# Mutating a minibinder against ribosomal protein uS7

The surface that this binder covered on small ribosomal subunit protein uS7, from Thermus thermophilus, spanned several helices and neighboring strands. It mixed charged side chains, many of them arginines and lysines, with tyrosines and a methionine. The binder was an 86-residue protein with four helices.

Target sequence: ARRRRAEVRQLQPDLVYGDVLVTAFINKIMRDGKKNLAARIFYDACKIIQEKTGQEPLKVFKQAVENVKPRMEVRSRRVGGANYQVPMEVSPRRQQSLALRWLVQAANQRPERRAAVRIAHELMDAAEGKGGAVKKKEDVERMAEANRAYAHYRW

Starting binder sequence: SDEEDAKAIEELIKDFPKAANEGDEEEQGKIVKELLGFMPEEEIEYAKNLVEDNVDEDMSEDQKLILLLPAVLLYLFDKYPDYFNQ

A model of the two together, with the target as the first chain:
Amino acid sequence: ARRRRAEVRQLQPDLVYGDVLVTAFINKIMRDGKKNLAARIFYDACKIIQEKTGQEPLKVFKQAVENVKPRMEVRSRRVGGANYQVPMEVSPRRQQSLALRWLVQAANQRPERRAAVRIAHELMDAAEGKGGAVKKKEDVERMAEANRAYAHYRW
Amino acid sequence: SDEEDAKAIEELIKDFPKAANEGDEEEQGKIVKELLGFMPEEEIEYAKNLVEDNVDEDMSEDQKLILLLPAVLLYLFDKYPDYFNQ
Repeated sequence: ARRRRAEVRQLQPDLVYGDVLVTAFINKIMRDGKKNLAARIFYDACKIIQEKTGQEPLKVFKQAVENVKPRMEVRSRRVGGANYQVPMEVSPRRQQSLALRWLVQAANQRPERRAAVRIAHELMDAAEGKGGAVKKKEDVERMAEANRAYAHYRW
Repeated sequence: SDEEDAKAIEELIKDFPKAANEGDEEEQGKIVKELLGFMPEEEIEYAKNLVEDNVDEDMSEDQKLILLLPAVLLYLFDKYPDYFNQ
């Protein structure tokens, strides 16, 4: 029962950078259990980032994740049978999970043919504070702000 | 006209908390549906994308519509800034 710390839920560092966040991102890329393919896509994206920017890919990756982390979101709360839209702070764990998910989703919507190029370009854009994942993060936070700003319409 | 649209939108927005206070999810959903009528399809799909991470498997259709309200308001306030930018 108290062995959940020893469960496989804890992530191992990745083999190249020794970084748990990298492993978490590779897991978000992965489809159908194909972790080796997802890892290759990520590491190929890192080569592209190095080639195009001259910066350390891990640094670009971590900046991208940080820029996509939402601090606030709107959640639906049920009170007395009624649904209300409530602005809430996002926990650090959820911030990371959402940021990684949004980076993959935004990359997948890009027109480039190769997955590694899509991932690289999205990470580069997000590290500079732009791109589809940052836009989604900004809109999610703006929904929380707009909800508060228009609260007088609720009553 | 934009003025007529903004007035209709404002009336719907004012009716939403009244329906919520009465626990009337069906009326809440109808209000959101009417608000969606002011949006092009691609913006409706983007609004759905913005809230997809909060959808639960057991939500009714009215509950899913209610979930969209913040994203719908984000779009409509941007579209009619002279009327809602207070």

All structures and changes in binding were computed from modelled interfaces, not measured. Each variant was made from the baseline, the best design up to that point, and compared with it.

## Pro17Phe/Gln28His/Asp53Ala

Pro17Phe/Gln28His/Asp53Ala was predicted to destabilize the complex greatly. The binder's Asp53 had formed salt bridges with target Arg101 and Lys136, which alanine cannot do. Binder Pro17 had rested against target Arg154, and binder Gln28 had hydrogen-bonded to the target backbone at Asn83. The variant could not be placed reliably, and no single mutation could be blamed.

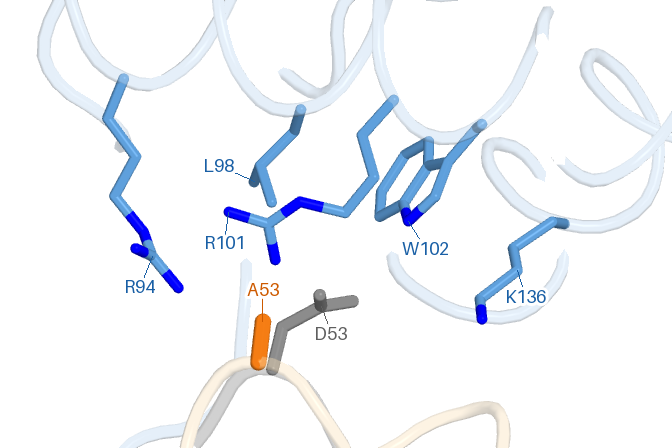
Asp53Ala is shown with the old side chain in gray, the new one in orange, and target residues, including Arg101 and Lys136, in blue. Here and below, any dashes link polar atoms that lie close in one sampled model; the text goes by what most predictions agree on, which may be fewer bonds.

## Ala20Glu

Ala20Glu was predicted to stabilize the complex and became the baseline. In helix 1, glutamate kept alanine's contact with target Tyr84 and added a salt bridge to target Arg154. That pairing probably outweighed the loss of the binder's links from Glu25 and Gln28 to target Arg78 and Asn83, respectively.

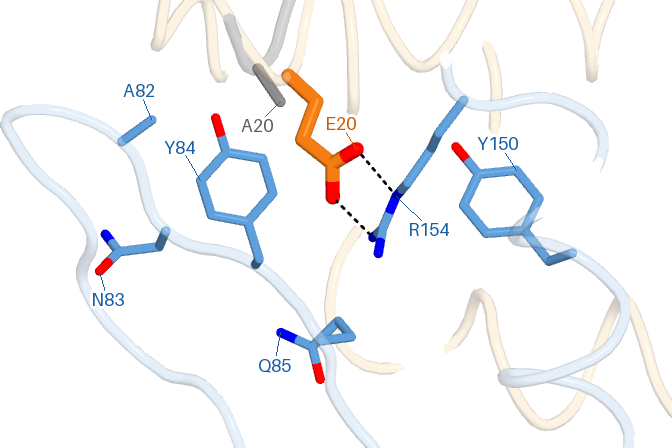
Ala20Glu is shown with target Tyr84, Tyr150 and Arg154.

## Tyr46Asp/Asn85His

Tyr46Asp/Asn85His left predicted stability about the same and was not kept. Binder Tyr46, in helix 3, had packed against and hydrogen-bonded to target Asp139, whereas aspartate found no lasting partner. Neither residue at binder position 85 engaged the target steadily. New helix 1 contacts with target Tyr150 and Tyr153 may have compensated.

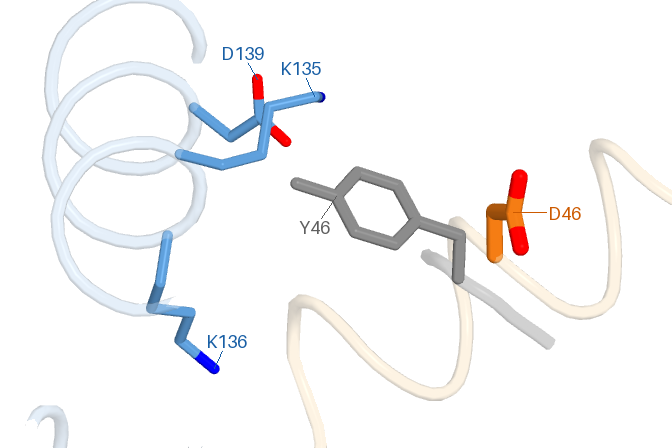
Tyr46Asp is shown with target Lys135, Lys136 and Asp139.

## Phe16Trp/Asn49Glu/Leu74Ile

The prediction for Phe16Trp/Asn49Glu/Leu74Ile was a destabilized complex. Tryptophan, like phenylalanine, only grazed target Tyr150. Glutamate replaced a backbone hydrogen bond to target Lys136 with a salt bridge, and isoleucine kept leucine's packing against target Arg142 and Met143. The cost may have arisen in helix 1, which lost contacts with target Tyr84 and Tyr150.

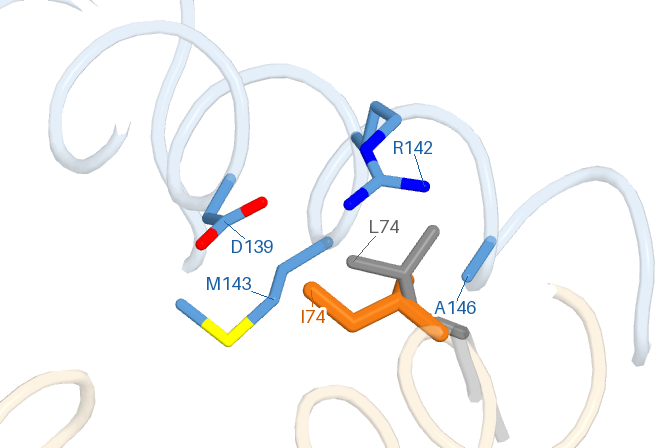
Leu74Ile is shown with target Asp139, Arg142 and Met143.

## Glu20Asn/Tyr46Asp

Glu20Asn/Tyr46Asp was predicted to destabilize the complex severely, and no dependable arrangement emerged. Shorter and uncharged, asparagine could not reproduce glutamate's salt bridge to target Arg154. Because Tyr46Asp had been tolerated alongside Asn85His, the likelier cause was Glu20Asn or the two losses combined.

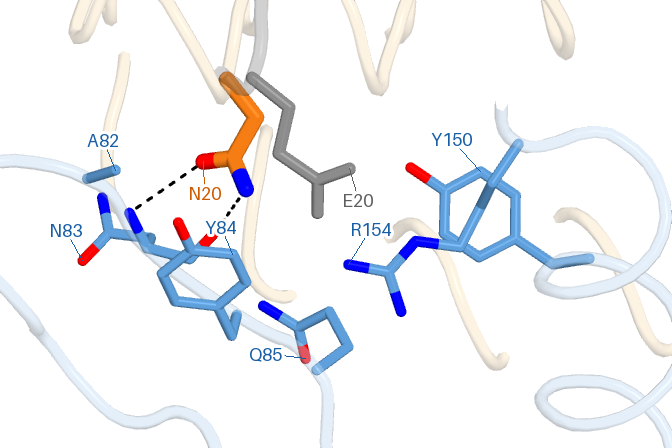
Glu20Asn is shown with target Tyr84, Tyr150 and Arg154.

## Ile66Lys/Asn85Lys

A slight destabilization was predicted for Ile66Lys/Asn85Lys. In helix 4, isoleucine had only brushed target Gln85, while lysine made hydrogen bonds involving target Asn83 and Gln85. Binder Lys85 scarcely reached target Tyr153, and binder Ile13 lost its packing on that ring, perhaps cancelling the polar gains.

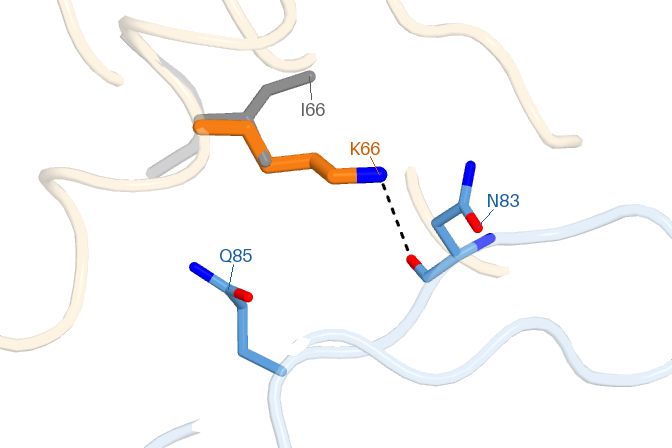
Ile66Lys is shown with target Asn83 and Gln85.

## Ser1Asp/Glu20Ala/Asn49Asp

Ser1Asp/Glu20Ala/Asn49Asp was predicted to destabilize the complex. The salt bridge to target Arg154 vanished and the binder shifted, bringing its Ala20 against target Trp155. Binder position 49 lost its hydrogen bond to target Lys136, and the binder's first residue still had no steady partner. The shift suggested that binder Glu20 had helped position helix 1.

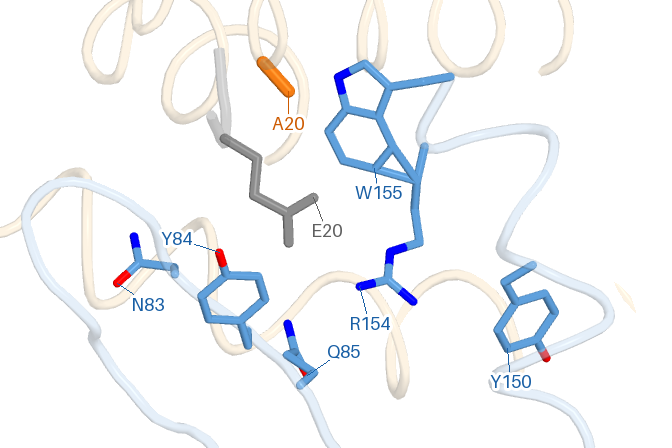
Glu20Ala is shown with target Tyr84, Arg154 and Trp155.

## Asn49Asp

On its own, Asn49Asp destabilized the modelled complex. Aspartate traded a backbone hydrogen bond to target Lys136 for a salt bridge, but binder Glu52 lost its bridge to that lysine, and binder Asn21 its hydrogen bond to target Tyr84. Although other contacts formed, the new charge pair may largely have replaced an existing one.

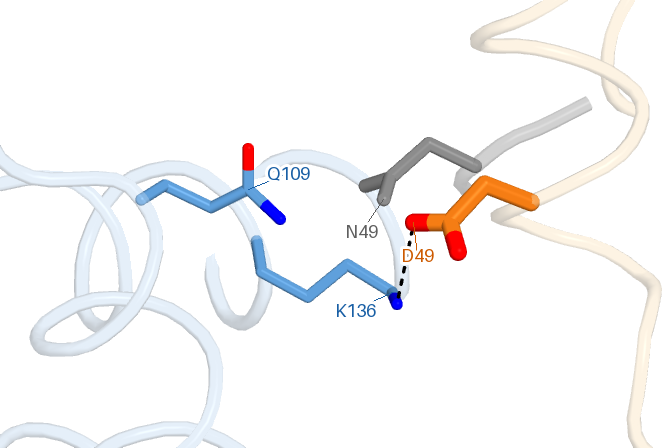
Asn49Asp is shown with target Gln109 and Lys136.

## Glu10Asp/Pro17Ala/Leu69Phe

Glu10Asp/Pro17Ala/Leu69Phe was predicted to stabilize the complex, and all three mutations entered the baseline. Aspartate added a hydrogen bond to target Tyr153. Alanine lay against target Tyr150 and Tyr153, where proline had met Tyr150 and Arg154. From helix 4, phenylalanine packed against target Tyr150, which leucine had hardly reached.

Binder Phe16 and Glu20 also gained contacts with that ring. Enclosing a broad aromatic side chain plausibly explained the gain, though the mutations' separate shares were unknown.

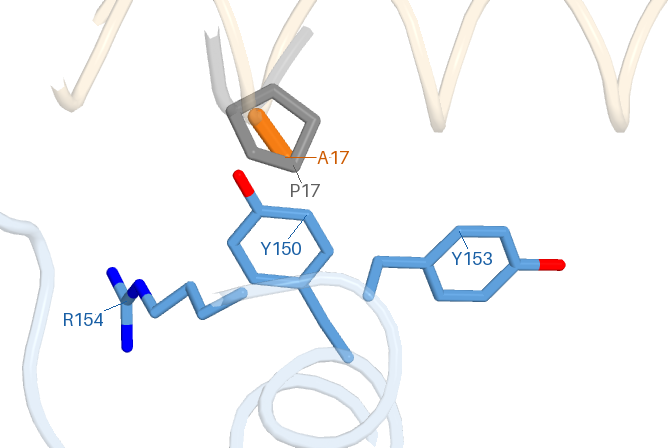
Pro17Ala is shown with target Tyr150, Tyr153 and Arg154.

## Gly23Trp

Gly23Trp made no appreciable difference to predicted stability and was set aside. This loop glycine had skimmed target Ala82, whereas tryptophan covered target Gly80 and Ala82 and hydrogen-bonded to Tyr84. However, binder Asn49 and Glu52 lost bonds to target Lys136, so gains and losses may have balanced.

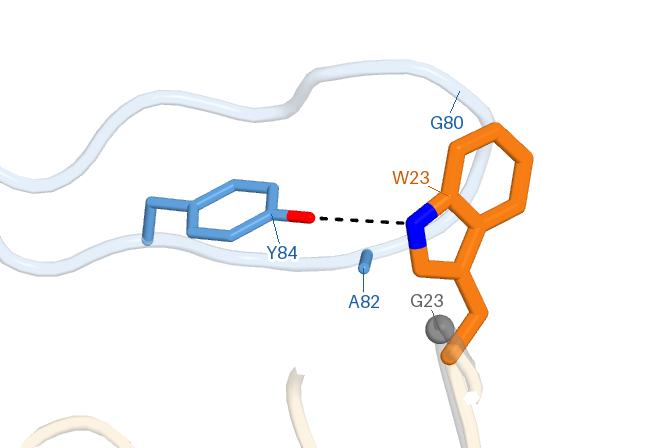
Gly23Trp is shown with target Gly80, Ala82 and Tyr84.

## Phe16Ser/Asn49Tyr/Leu73Gly

With Phe16Ser/Asn49Tyr/Leu73Gly, predicted stability was essentially unchanged, and the baseline stood. Serine and glycine gave up packing against target Tyr150, but the binder backbone at positions 73 and 74 hydrogen-bonded to it instead. The new tyrosine leaned on target Lys136 and kept asparagine's backbone bond. These alternatives perhaps offset the lost hydrophobic contact.

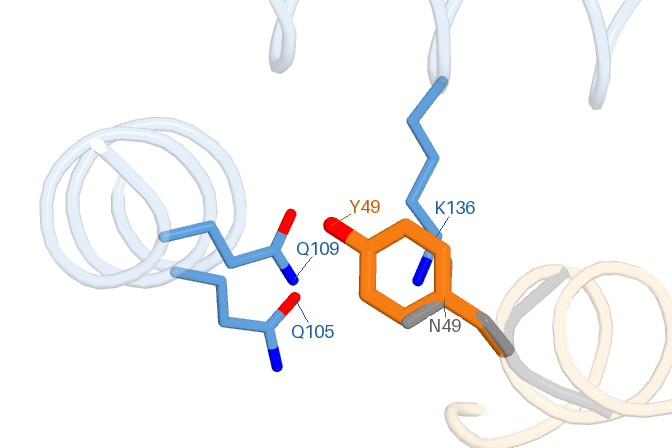
Asn49Tyr is shown with target Gln105, Gln109 and Lys136.

## Tyr46Ser

Tyr46Ser was predicted to destabilize the complex. The short serine lost tyrosine's packing and hydrogen bond with target Asp139, and neighboring binder residues lost contacts with target Lys136 and Met143. Tyrosine may have steadied helix 3, although the neutral result for Tyr46Asp/Asn85His suggested that its value depended on the replacement or the surrounding sequence.

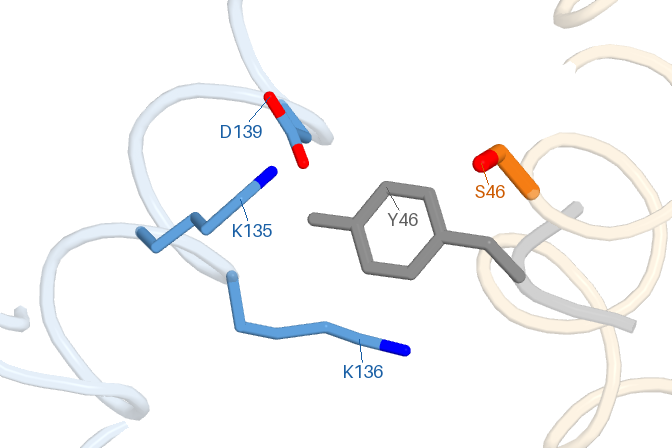
Tyr46Ser is shown with target Lys135, Lys136 and Asp139.

## Lys14Tyr/Tyr46Glu/Leu74Phe

A large destabilization was predicted for Lys14Tyr/Tyr46Glu/Leu74Phe. Binder Glu46 reached target Lys135, but placed a negative charge near target Asp139, formerly a hydrogen-bond partner. Binder Tyr14 retained little of lysine's packing against target Tyr153, while phenylalanine kept leucine's partners. Charge repulsion and looser helix 1 packing could both have contributed.

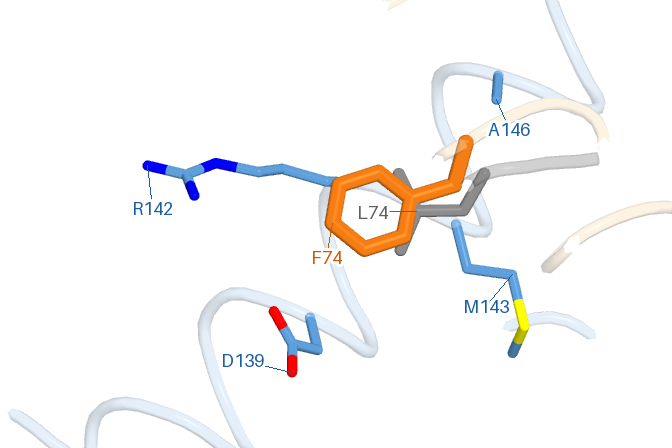
Leu74Phe is shown with target Asp139, Arg142 and Met143.

## Asn49Asp/Leu67Ala

Asn49Asp/Leu67Ala was predicted to stabilize the complex and was carried forward. Aspartate again exchanged hydrogen bonding to target Lys136 for a salt bridge, while alanine, like leucine, made only glancing contact near target Gln85. Binder Glu25, Glu52 and Asp53 gained salt bridges to target Arg78, Arg101 and Arg94, respectively.

Asn49Asp alone had been unfavorable on an earlier baseline. The smaller binder residue at 67, or the intervening mutations, may have let the acids spread across more basic partners.

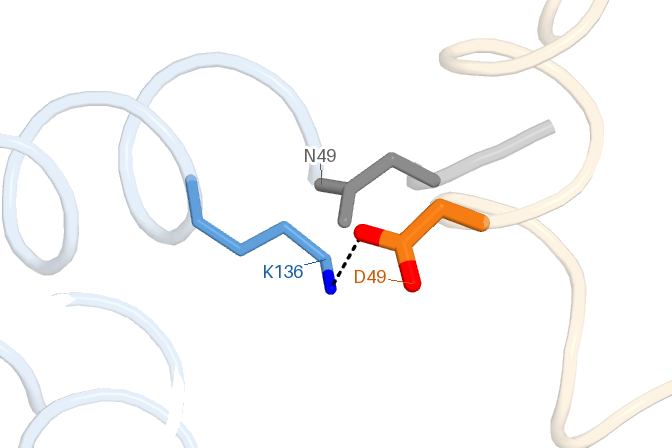
Asn49Asp is shown with target Lys136.

## Asp53Glu

Asp53Glu destabilized the predicted complex. Aspartate had bridged target Arg94 and Arg101, whereas glutamate kept the Arg101 bridge and touched target Leu98. Binder Glu52 and Glu25 also lost salt bridges. With the charge unchanged, the extra methylene group probably disturbed the spacing of this network.

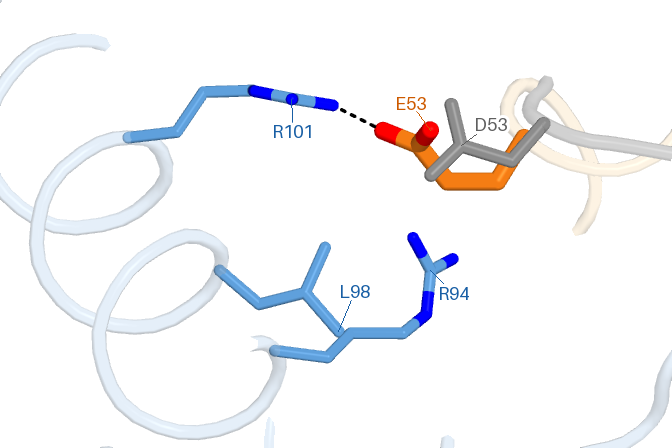
Asp53Glu is shown with target Arg94, Leu98 and Arg101.

## Pro70Leu/Leu74Arg

Pro70Leu/Leu74Arg was predicted to destabilize the complex greatly. In helix 4, proline had nestled against target Val74, Gln85 and Met143, and leucine against target Asp139, Arg142 and Met143. Added bulk and a positive charge near target Arg142 may have spoiled this fit, but the variant's placement was too uncertain to tell.

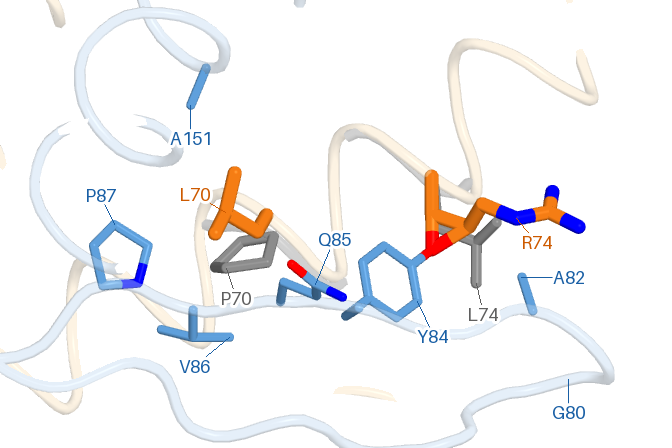
Pro70Leu/Leu74Arg is shown near target Tyr84, Gln85 and Val86, with the old binder overlaid on the new pose.

## Glu25Leu/Phe69Tyr/Pro70Ile

For Glu25Leu/Phe69Tyr/Pro70Ile, the prediction was strong destabilization, with no trustworthy binding geometry. Leucine could not keep glutamate's salt bridge to target Arg78, and tyrosine added a hydroxyl to a ring that had packed against target Tyr150. Replacing binder Pro70 again accompanied a large loss, though never in isolation.

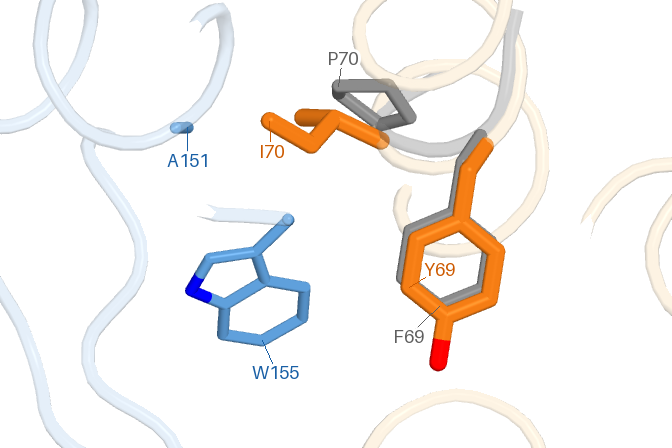
Pro70Ile and Phe69Tyr are shown near target Ala151 and Trp155, with the old binder overlaid on the new pose.

## Asp10Glu/Phe16His

Asp10Glu/Phe16His was predicted to leave stability much as it was and was not adopted. Glutamate preserved aspartate's packing and hydrogen bond with target Tyr153. Histidine replaced phenylalanine's packing against target Tyr150 with a hydrogen bond, apparently an even exchange.

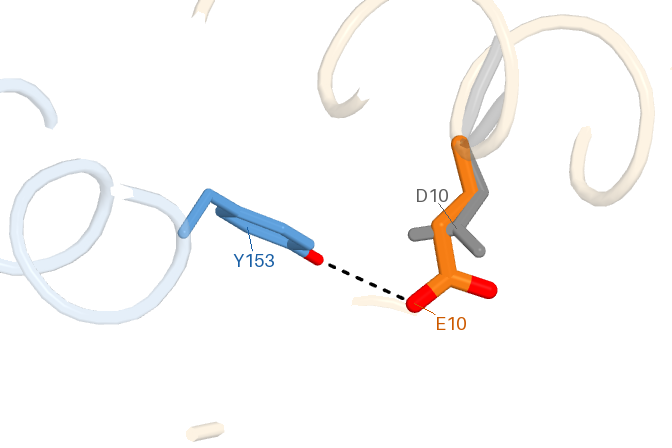
Asp10Glu is shown with target Tyr153.

## The resulting design

The best design carried Glu10Asp/Pro17Ala/Ala20Glu/Asn49Asp/Leu67Ala/Leu69Phe, which together were predicted to stabilize the complex greatly relative to the start. Its interface was modelled with confidence.

Final binder sequence: SDEEDAKAIDELIKDFAKAENEGDEEEQGKIVKELLGFMPEEEIEYAKDLVEDNVDEDMSEDQKLIALFPAVLLYLFDKYPDYFNQ

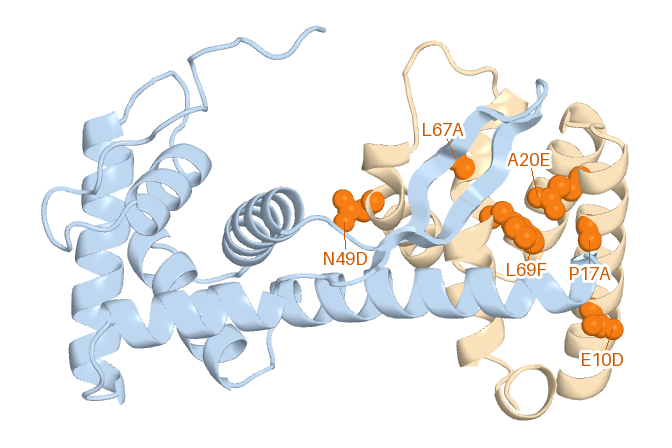
The final complex is shown with the target in pale blue, the binder in pale orange, and side chains that differ from the start as orange spheres.

## What this target wants from a binder

The predictions favored acidic side chains facing the target's basic ones: binder Glu20 opposite target Arg154, binder Glu25 opposite target Arg78, and binder Asp49, Glu52 and Asp53 among target Lys136, Arg101 and Arg94. Length and context mattered, since aspartate outperformed glutamate at binder position 53, and binder Asp49 appeared in an improvement only alongside Leu67Ala.

They also favored close packing around target Tyr150 and Tyr153, supplied in part by the binder's small Ala17, aromatic Phe69 and hydrogen-bonding acid at position 10. The binder's nonpolar Leu50, Pro70 and Leu74 covered target Met143, and its Tyr46 met target Asp139.

The predictions argued against removing the binder's acids at 20 or 53, placing serine or glutamate at 46, and introducing bulk or charge at 70 and 74, although much of this evidence came from combined mutations. Extra contacts from binder positions 23 and 66 brought no predicted benefit.